The target is a Roadblock/LAMTOR2 domain-containing protein.

Target sequence: MKIDDFTKIPRVLGAGLVSEDGFIIEGQAKFEYDTEKLGAIAARVVNRIKNSLGVAKASAIIYTKDNVLFLRDSADGIAFVICQKDANVGLVKIRLDKFA

Starting binder: DYVYILEITYTDKDGKEKTARLPPPVEADTSNPKDLEEARKAMAKALKARGDDPDDGGPLANIHIFVVRVLN

The two are predicted to dock like this:
């Protein structure tokens, strides 16, 4: 499944793939979403999780006031998906599991 | 104000996949380092009581507070 396919899921606002250093590899978002900033956040969070727990791979789901942010360590980088708060979390999670 | 909920999935030292769902932090002024440290301590204590955080330092609590800071 390609990163571009995530924005076709209802309530998904953006998706991307970022390097461990925080540089965008690819990204697509509906207007007003800064994929470079989201990618940098994704890299910082996943790296902090891996370093704090001493693990090689990690993923996270972050529920905020307005959004749900999915982060997944993958072979090609760190995938991120940002959604509206009422998104189908289970569907996005399943699609991310197939991504890598 | 809205409180962040964090779910983390990782593979531990024994090769077992673990998922930790962290409770929201207590109310804290994120611009005040003293308030953030009290929130971290409260989170670490709650996670330790549940058996979810193996250390007094609270690596899961530290991750959660870091995420709160990065998003604010």
């Amino acid at each position: 499944m390609k990163i571009d396919d995530f924005t076709k899921i209802p309530r998904v606002l953006g998706a991307g793939l970022v390097s461990e250093d925080g540089f965008i590899i690819e990204g697509q978002a509906k207007f007003e979403y800064d994929t470079e900033k989201l990618g940098a956040i994704a890299a910082r969070v996943v790296n902090r999780i891996k370093n704090s727990l001493g693990v090689a791979k990690a993923s996270a789901i972050i529920y905020t006031k307005d959004n749900v942010l999915f982060l997944r360590d993958s072979a090609d980088g760190i995938a991120f998906v940002i959604c509206q708060k009422d998104a189908n979390v289970g569907l996005v999670k399943i699609r991310l599991d197939k991504f890598a | 104000d809205y409180v962040y909920i964090l779910e983390i999935t990782y593979t531990d030292k024994d090769g077992k996949e673990k998922t930790a769902r962290l409770p929201p932090p207590v109310e804290a002024d994120t611009s005040n380092p003293k308030d953030l440290e009290e929130a971290r301590k409260a989170m670490a204590k709650a996670l330790k009581a549940r058996g979810d955080d193996p250390d007094d330092g609270g690596p899961l609590a530290n991750i959660h507070i870091f995420v709160v800071r990065v998003l604010n």

All structures and binding changes here come from computer prediction, not from the lab.

Is the binder mutant Tyr4→Lys/Ala28→Val/Asp35→Glu/Pro59→Ala a gain, a loss or neutral for binding? A predicted gain, and it becomes the best design so far. On the binder's first strand, Tyr4 rests against target Thr64; Lys4 also reaches target Lys65 and forms a backbone hydrogen bond with target Tyr63. In the second helix, Ala59 meets target Ser52 where proline met Leu53, and binder Leu71 picks up target Ile62. Positions 28 and 35 make no lasting contact. Better strand pairing may help, though no edit is tested alone.

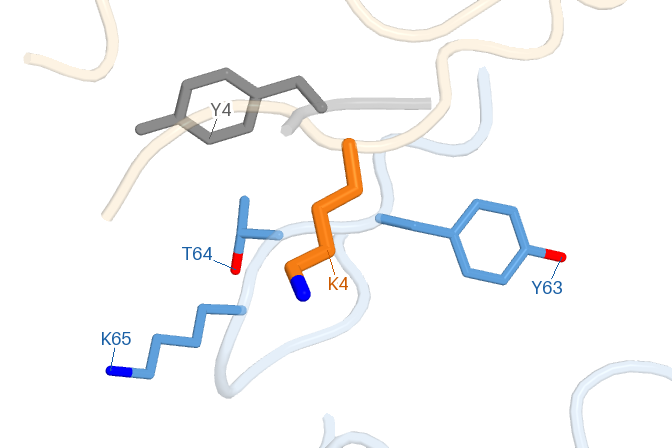
Tyr4→Lys beside target Tyr63, Thr64 and Lys65, with the old side chain gray, the new one orange and target residues blue. Throughout, dashed lines are the polar contacts of just the one model drawn; only those that persist from model to model count as bonds in the text.

Is Ile5→Gly/Thr9→Leu/Tyr10→Arg expected to enhance or reduce affinity? It is expected to reduce it sharply, and the mutant has no reliable placement. Before the edits, binder Ile5 and Thr9 pair through their backbones with target Tyr63 and Ser59, while Tyr10 covers target Leu53 and Val55. A charged arginine may suit that greasy patch poorly.

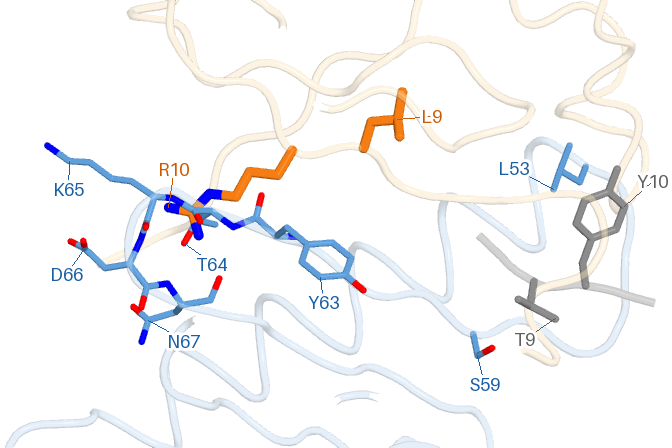
Tyr10→Arg and Thr9→Leu, overlaid on the earlier pose, with target residues including Leu53 and Ser59.

Would swapping the best design so far for Val3→Ala/Lys4→Arg/Leu6→Phe/Phe66→Ile improve binding? No, a large predicted setback. The binder sits differently, and positions 3 and 4 lose their hold on target residues 62 to 65. Phe6 leaves target Ile62 for Arg48, Ile49 and Ser52, while Ile66 leaves target Arg44, Val45 and Arg48 for Ile62. Exchanging aromatic and aliphatic shapes may upset the fit of strand and helix.

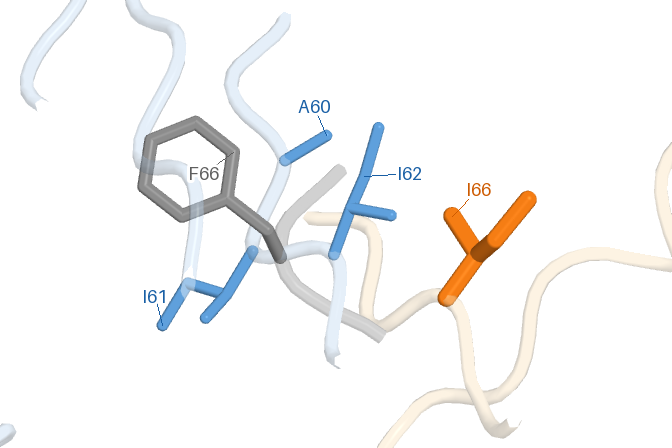
Phe66→Ile near target Ala60, Ile61 and Ile62, with the old binder overlaid on the new pose.

Could Asp1→Met/Ile5→Ala/Asn62→Ser weaken the interaction? Unlikely; predicted binding stays similar, and the edits are not kept. Binder Met1 touches target Thr64 and removes a negative charge near target Asp66. Ala5 retains both the backbone bond and the contact with target Tyr63, suggesting that bulk is unnecessary there. Ser62 only grazes target Arg48, to which asparagine donated or accepted a hydrogen bond. Small benefits and costs may cancel.

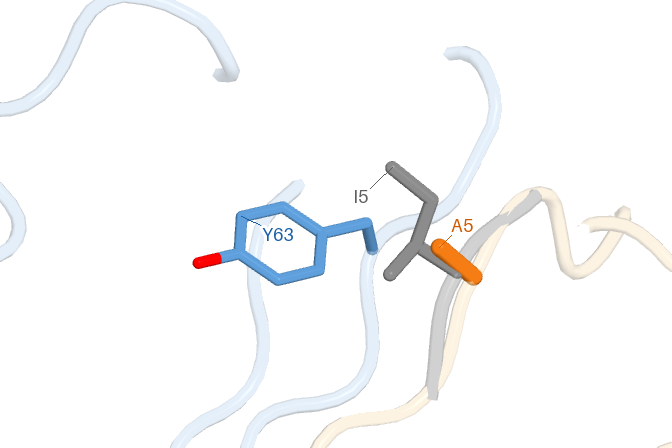
Ile5→Ala beside target Tyr63.

Does Val3→Lys/Lys4→Arg/Asn62→Thr/Ile63→Lys count as a gain, a loss or neutral? A large predicted loss, with no trustworthy bound arrangement. Binder Val3 normally touches target Ile62, and binder Ile63 sits against target Ile49, Ser52 and Leu53. Lysines would bring charge to both largely nonpolar sites. The edits at 4 and 62 also alter residues that hydrogen-bond to the target, so the cause may be shared.

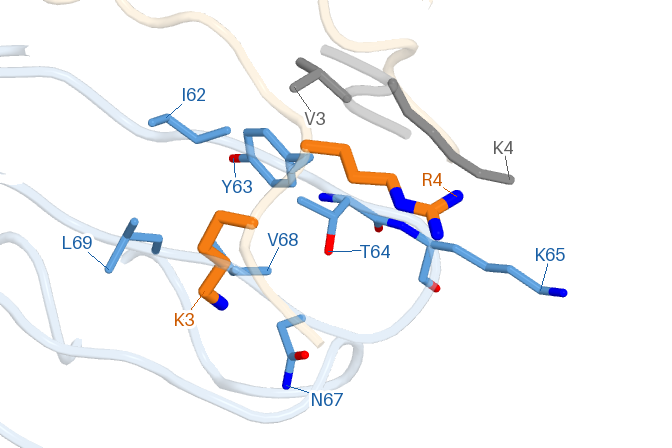
Lys4→Arg and Val3→Lys, overlaid on the earlier pose, with target residues including Ile62, Tyr63, Thr64 and Lys65.

Should Asp1→Gly/Tyr2→Arg/Leu60→Phe raise or lower affinity? Predicted affinity falls steeply, and the binder's position becomes uncertain. The old contacts explain little: binder Asp1 lies near a like charge, Tyr2 only brushes target residues 63 to 65, and Leu60 skims target Leu53. Phenylalanine might crowd the binder's own helix packing.

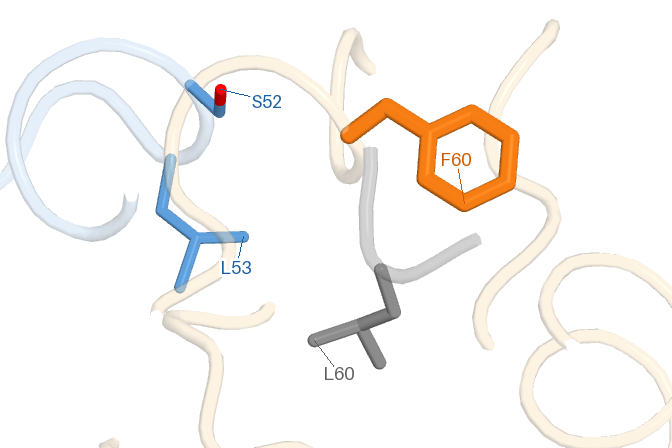
Leu60→Phe, overlaid on the earlier pose, near target Ser52 and Leu53.

Would Asp1→Leu/Ala59→Val/Leu71→Ile improve on the best design so far? No, a predicted setback. Binder Leu1 finds no steady partner, while Val59 adds target Leu53 to its contact with Ser52. Near the helix end, Leu71 bridges target Ile41 and Ile62, but Ile71 reaches only Ile41. Valine and isoleucine also branch close to the backbone, which helices tend to favor less, so shape and helix stability could both matter.

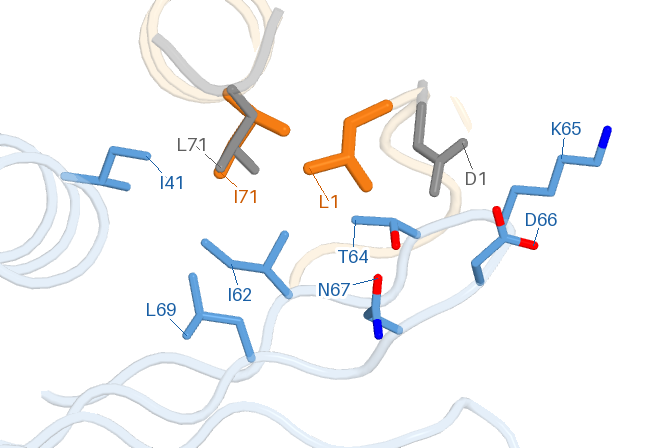
Leu71→Ile and Asp1→Leu, with target residues including Ile41, Ile62 and Asp66.

Might Asp1→Tyr/Glu7→Phe/Ile63→Val/Phe66→Tyr weaken binding? Yes, it likely weakens it greatly, and the model cannot place the mutant with confidence. Binder Glu7 pairs with and leans on target Ile61; phenylalanine could keep the backbone bond but changes the side chain's character entirely. Val63 offers less surface to target Ile49 and Leu53, and Tyr66 adds a hydroxyl to the ring lying across target Arg44, Val45 and Arg48. Any of these could contribute.

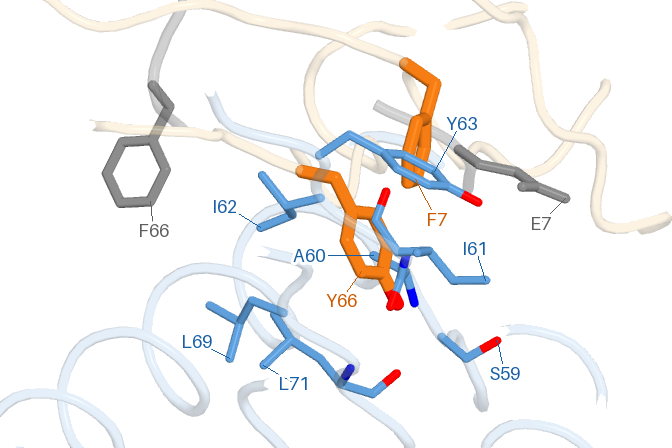
Phe66→Tyr and Glu7→Phe, overlaid on the earlier pose, with target residues including Ile61, Ile62 and Tyr63.

Gain, loss or neutral: which describes Leu6→Lys/Glu7→Ser/Ile63→Phe/Leu71→Gly? A heavy predicted loss, without a dependable pose. Binder Leu6 and Leu71 both contact target Ile62, and these edits give one a charge and strip the other of its side chain. Ser7 offers target Ile61 less surface, and Phe63 may be too bulky beside target Ile49 and Leu53. Much of the nonpolar interface changes at once.

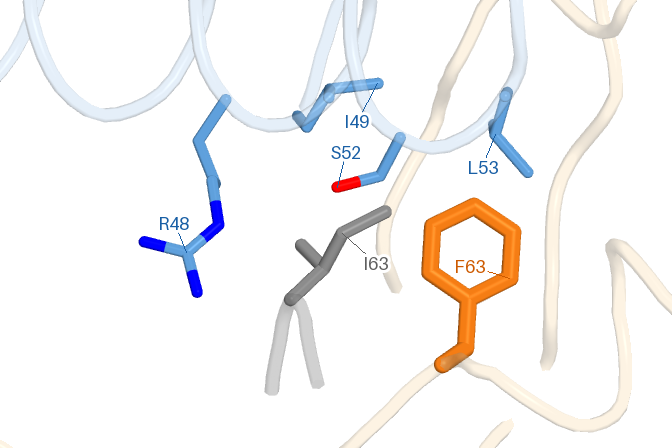
Ile63→Phe, overlaid on the earlier pose, near target Arg48, Ile49, Ser52 and Leu53.

Is Tyr2→Leu/Glu7→Gly/Phe66→Lys likely to enhance affinity or reduce it? A strong reduction is expected, and no convincing complex emerges. Binder Tyr2 has little contact to lose. Gly7, however, removes the side chain resting on target Ile61 and may loosen the middle of the strand. Lys66 would replace an aromatic ring with a positive charge beside target Arg44 and Arg48, a plausible source of repulsion.

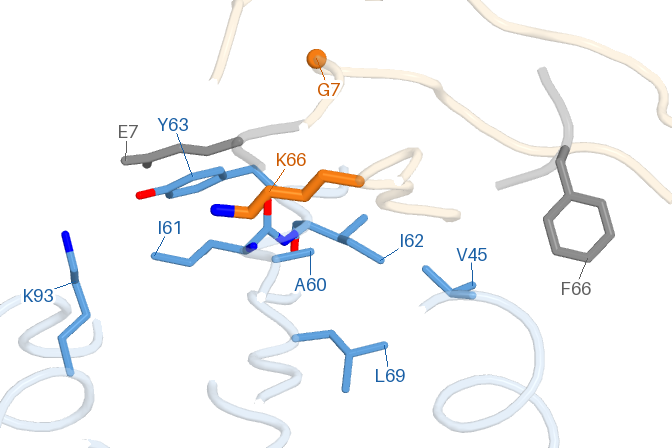
Phe66→Lys and Glu7→Gly, overlaid on the earlier pose, with target residues including Val45, Ile61 and Lys93.

Would trading the best design so far for Thr9→Asp/Leu60→Ala/Ile63→Thr/Phe66→Ile help? No, the predicted setback is severe, and the docking is unresolved. The helix edits shrink or make more polar the binder face that covers the target from Arg44 to Leu53. Aspartate, generally a poor strand former, also replaces the threonine paired with target Ser59. Both halves of the interface may suffer.

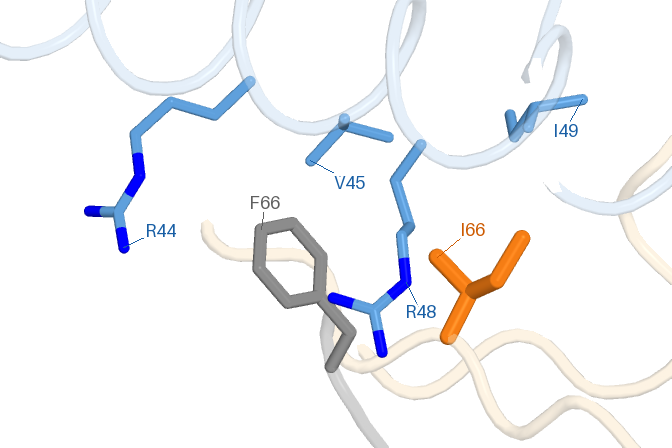
Phe66→Ile, overlaid on the earlier pose, near target Arg44, Val45, Arg48 and Ile49.

Could Asp1→Gly/Ile8→Gly/Tyr10→Trp/Ile63→Val loosen the interaction? Yes, predicted binding is far weaker, with no clear binding position. Binder Ile8 and Ile63 converge on target Ile49 from the strand and the helix. Removing one side chain and shortening the other could leave a cavity, while Trp10 must fit a larger ring against target Leu53 and Val55.

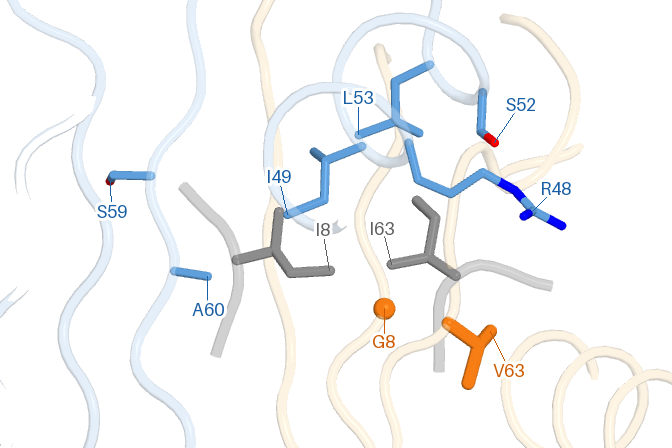
Ile63→Val and Ile8→Gly, overlaid on the earlier pose, with target residues including Ile49, Ser52 and Leu53.

How should Asp1→Asn/Ile8→Leu/Leu60→Asp/Val67→Ile be classed: gain, loss or neutral? As a large predicted loss, its placement too uncertain to read new contacts. Leu8 reshapes the binder side chain on target Ile49, and Ile67 enlarges the one against target Val45 and Ile62. Asp60 puts a charge near target Leu53. That charge may be costly, or the fit may be too snug for even conservative edits.

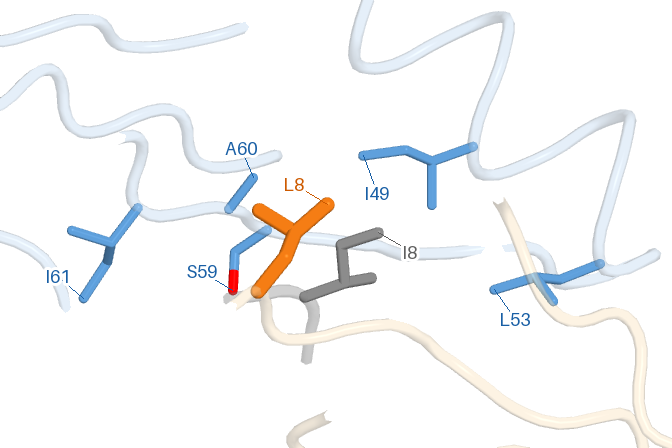
Ile8→Leu, overlaid on the earlier pose, with target residues including Ile49 and Leu53.

Is Tyr2→His/Ile5→Gly/Asp53→Thr/Arg69→Ile expected to enhance or reduce affinity? It is expected to enhance it, and this mutant becomes the best design so far. Binder Gly5 gives up side-chain contact with target Tyr63 but keeps the backbone bond, so glycine is tolerated here despite its part in an earlier loss. His2 grazes the target as tyrosine did, and binder positions 53 and 69 stay clear of it. Binder Asn62 gains a hydrogen bond to target Ser52, while Val3 slips off target Ile62. These shifts do not clearly explain the gain.

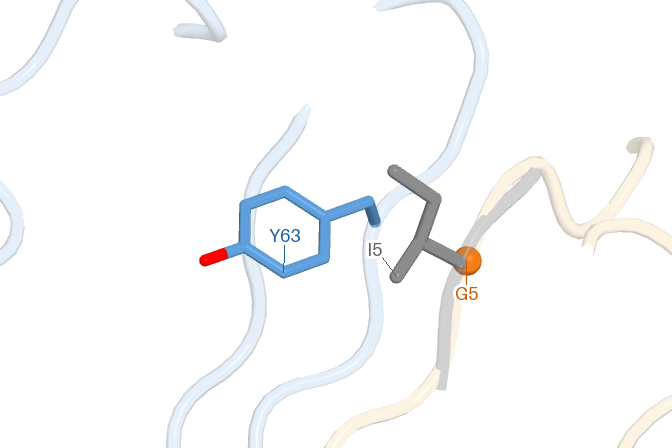
Ile5→Gly beside target Tyr63.

Would adopting Ala42→Glu/Met43→Leu/Asp56→Glu/Val70→Leu improve binding? No, it is a predicted step back. Positions 42 and 43, in the binder's first helix, have no steady target contact, and Glu56 touches target Leu53 as aspartate did. Leu70 keeps valine's contact with target Ile41 and extends to Arg44. The contacts give no obvious reason for the decline.

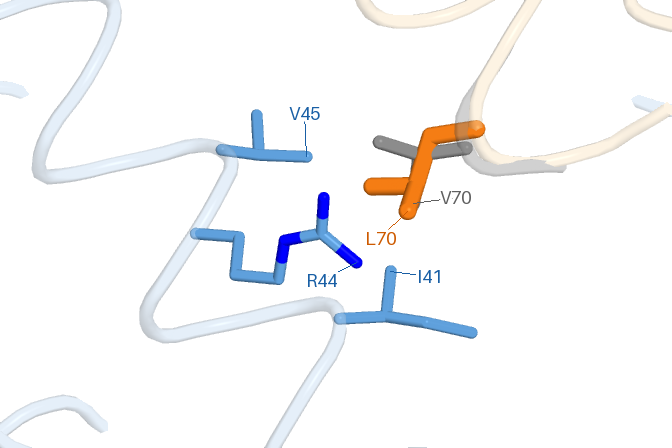
Val70→Leu near target Ile41, Arg44 and Val45.

Could Asp1→Met/Asp56→Glu/Gly57→Ala weaken the interaction? Unlikely; it is predicted to strengthen it, and the mutant becomes the best design so far. Binder Met1 rests on target Thr64, as Asp1 now does in its parent. His2 gains a backbone hydrogen bond with target Lys65, and Val3 returns to target Ile62. Meanwhile Glu56 leaves target Leu53, and binder Leu71 leaves target Ile41. Ala57 has no target partner but may steady the helix. Longer backbone pairing could explain the gain, although Met1 and Glu56 each appeared earlier in mutants that did not improve.

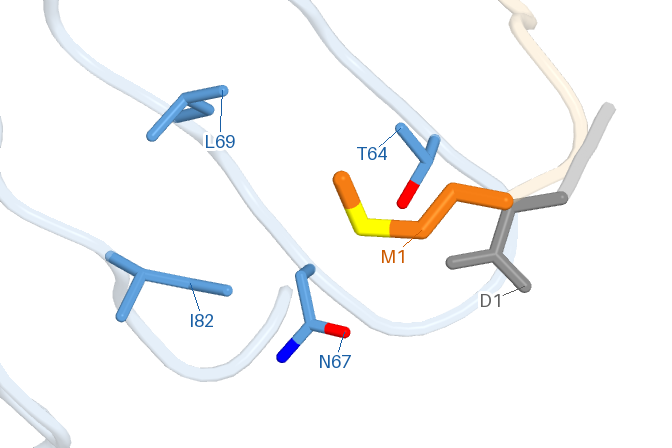
Asp1→Met near target Thr64, Asn67, Leu69 and Ile82.

Is Thr11→Ile/Leu60→Ser/Val70→Leu a gain, a loss or neutral? A predicted loss, so the edits are dropped. Binder Ile11 only brushes target Val55 and Lys57, like threonine before it. Ser60 loses leucine's contact with target Leu53, and Leu70 again reaches target Arg44 as well as Ile41. The lost nonpolar contact is a plausible cause, but Leu70 occurs in another losing mutant and may contribute.

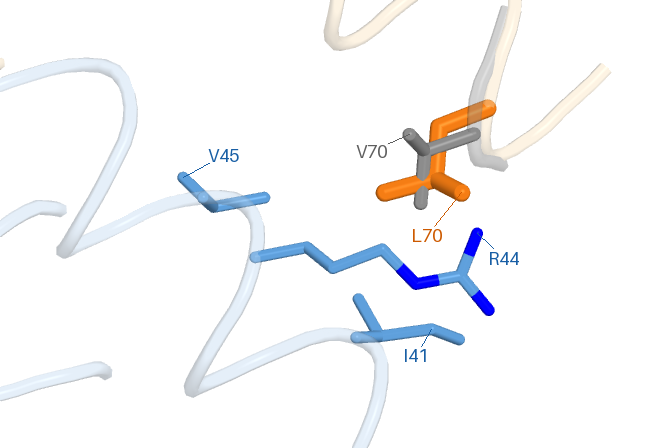
Val70→Leu beside target Ile41, Arg44 and Val45.

The overall best design combines Tyr4→Lys/Ala28→Val/Asp35→Glu/Pro59→Ala, Tyr2→His/Ile5→Gly/Asp53→Thr/Arg69→Ile and Asp1→Met/Asp56→Glu/Gly57→Ala. Its predicted binding is far better than the starting binder's, and its interface is modelled with confidence.

Final binder: MHVKGLEITYTDKDGKEKTARLPPPVEVDTSNPKELEEARKAMAKALKARGDTPDEAGALANIHIFVVIVLN

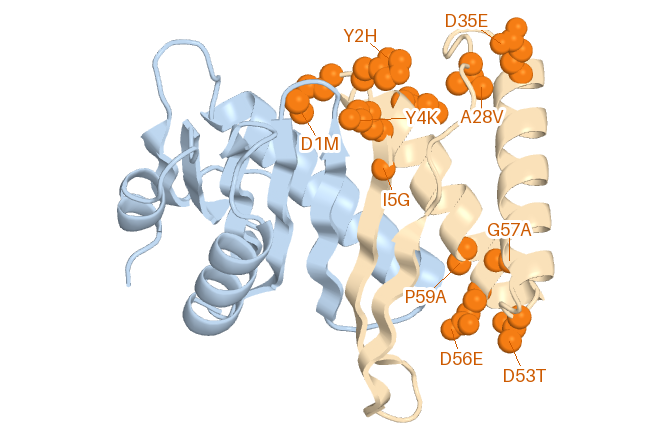
The whole final complex, with the target pale blue, the binder pale orange and side chains that differ from the start as orange spheres.

The predictions favor a binder that pairs a strand with the target's exposed strand and lays a helix against the neighboring target helix. Backbone bonds run from binder His2 to target Lys65, Lys4 and Gly5 to target Tyr63, Glu7 to target Ile61, and Thr9 to target Ser59. Position 5 can be small. Glu7 also forms a salt bridge with target Lys93, and binder Asn62 supplies hydrogen bonds to target Arg48 and Ser52.

Elsewhere the predictions favor closely fitted nonpolar side chains: binder Val3, Leu6, Val67 and Leu71 around target Ile62; Ile8 and Ile63 on target Ile49; and Tyr10, Ala59 and Leu60 around target Leu53. Binder Phe66 spreads its ring across target Arg44, Val45 and Arg48, and the compact Val70 meets target Ile41.

Avoid adding charge to these nonpolar contacts, hollowing them out or enlarging them just to touch more of the target. Every mutant that alters binder position 6, 7, 8, 9, 10, 60, 63, 66, 67, 70 or 71 is predicted to bind worse, though always with other edits present. The predicted gains leave that core intact and change the binder's N-terminal end, the interface rim and positions away from the target.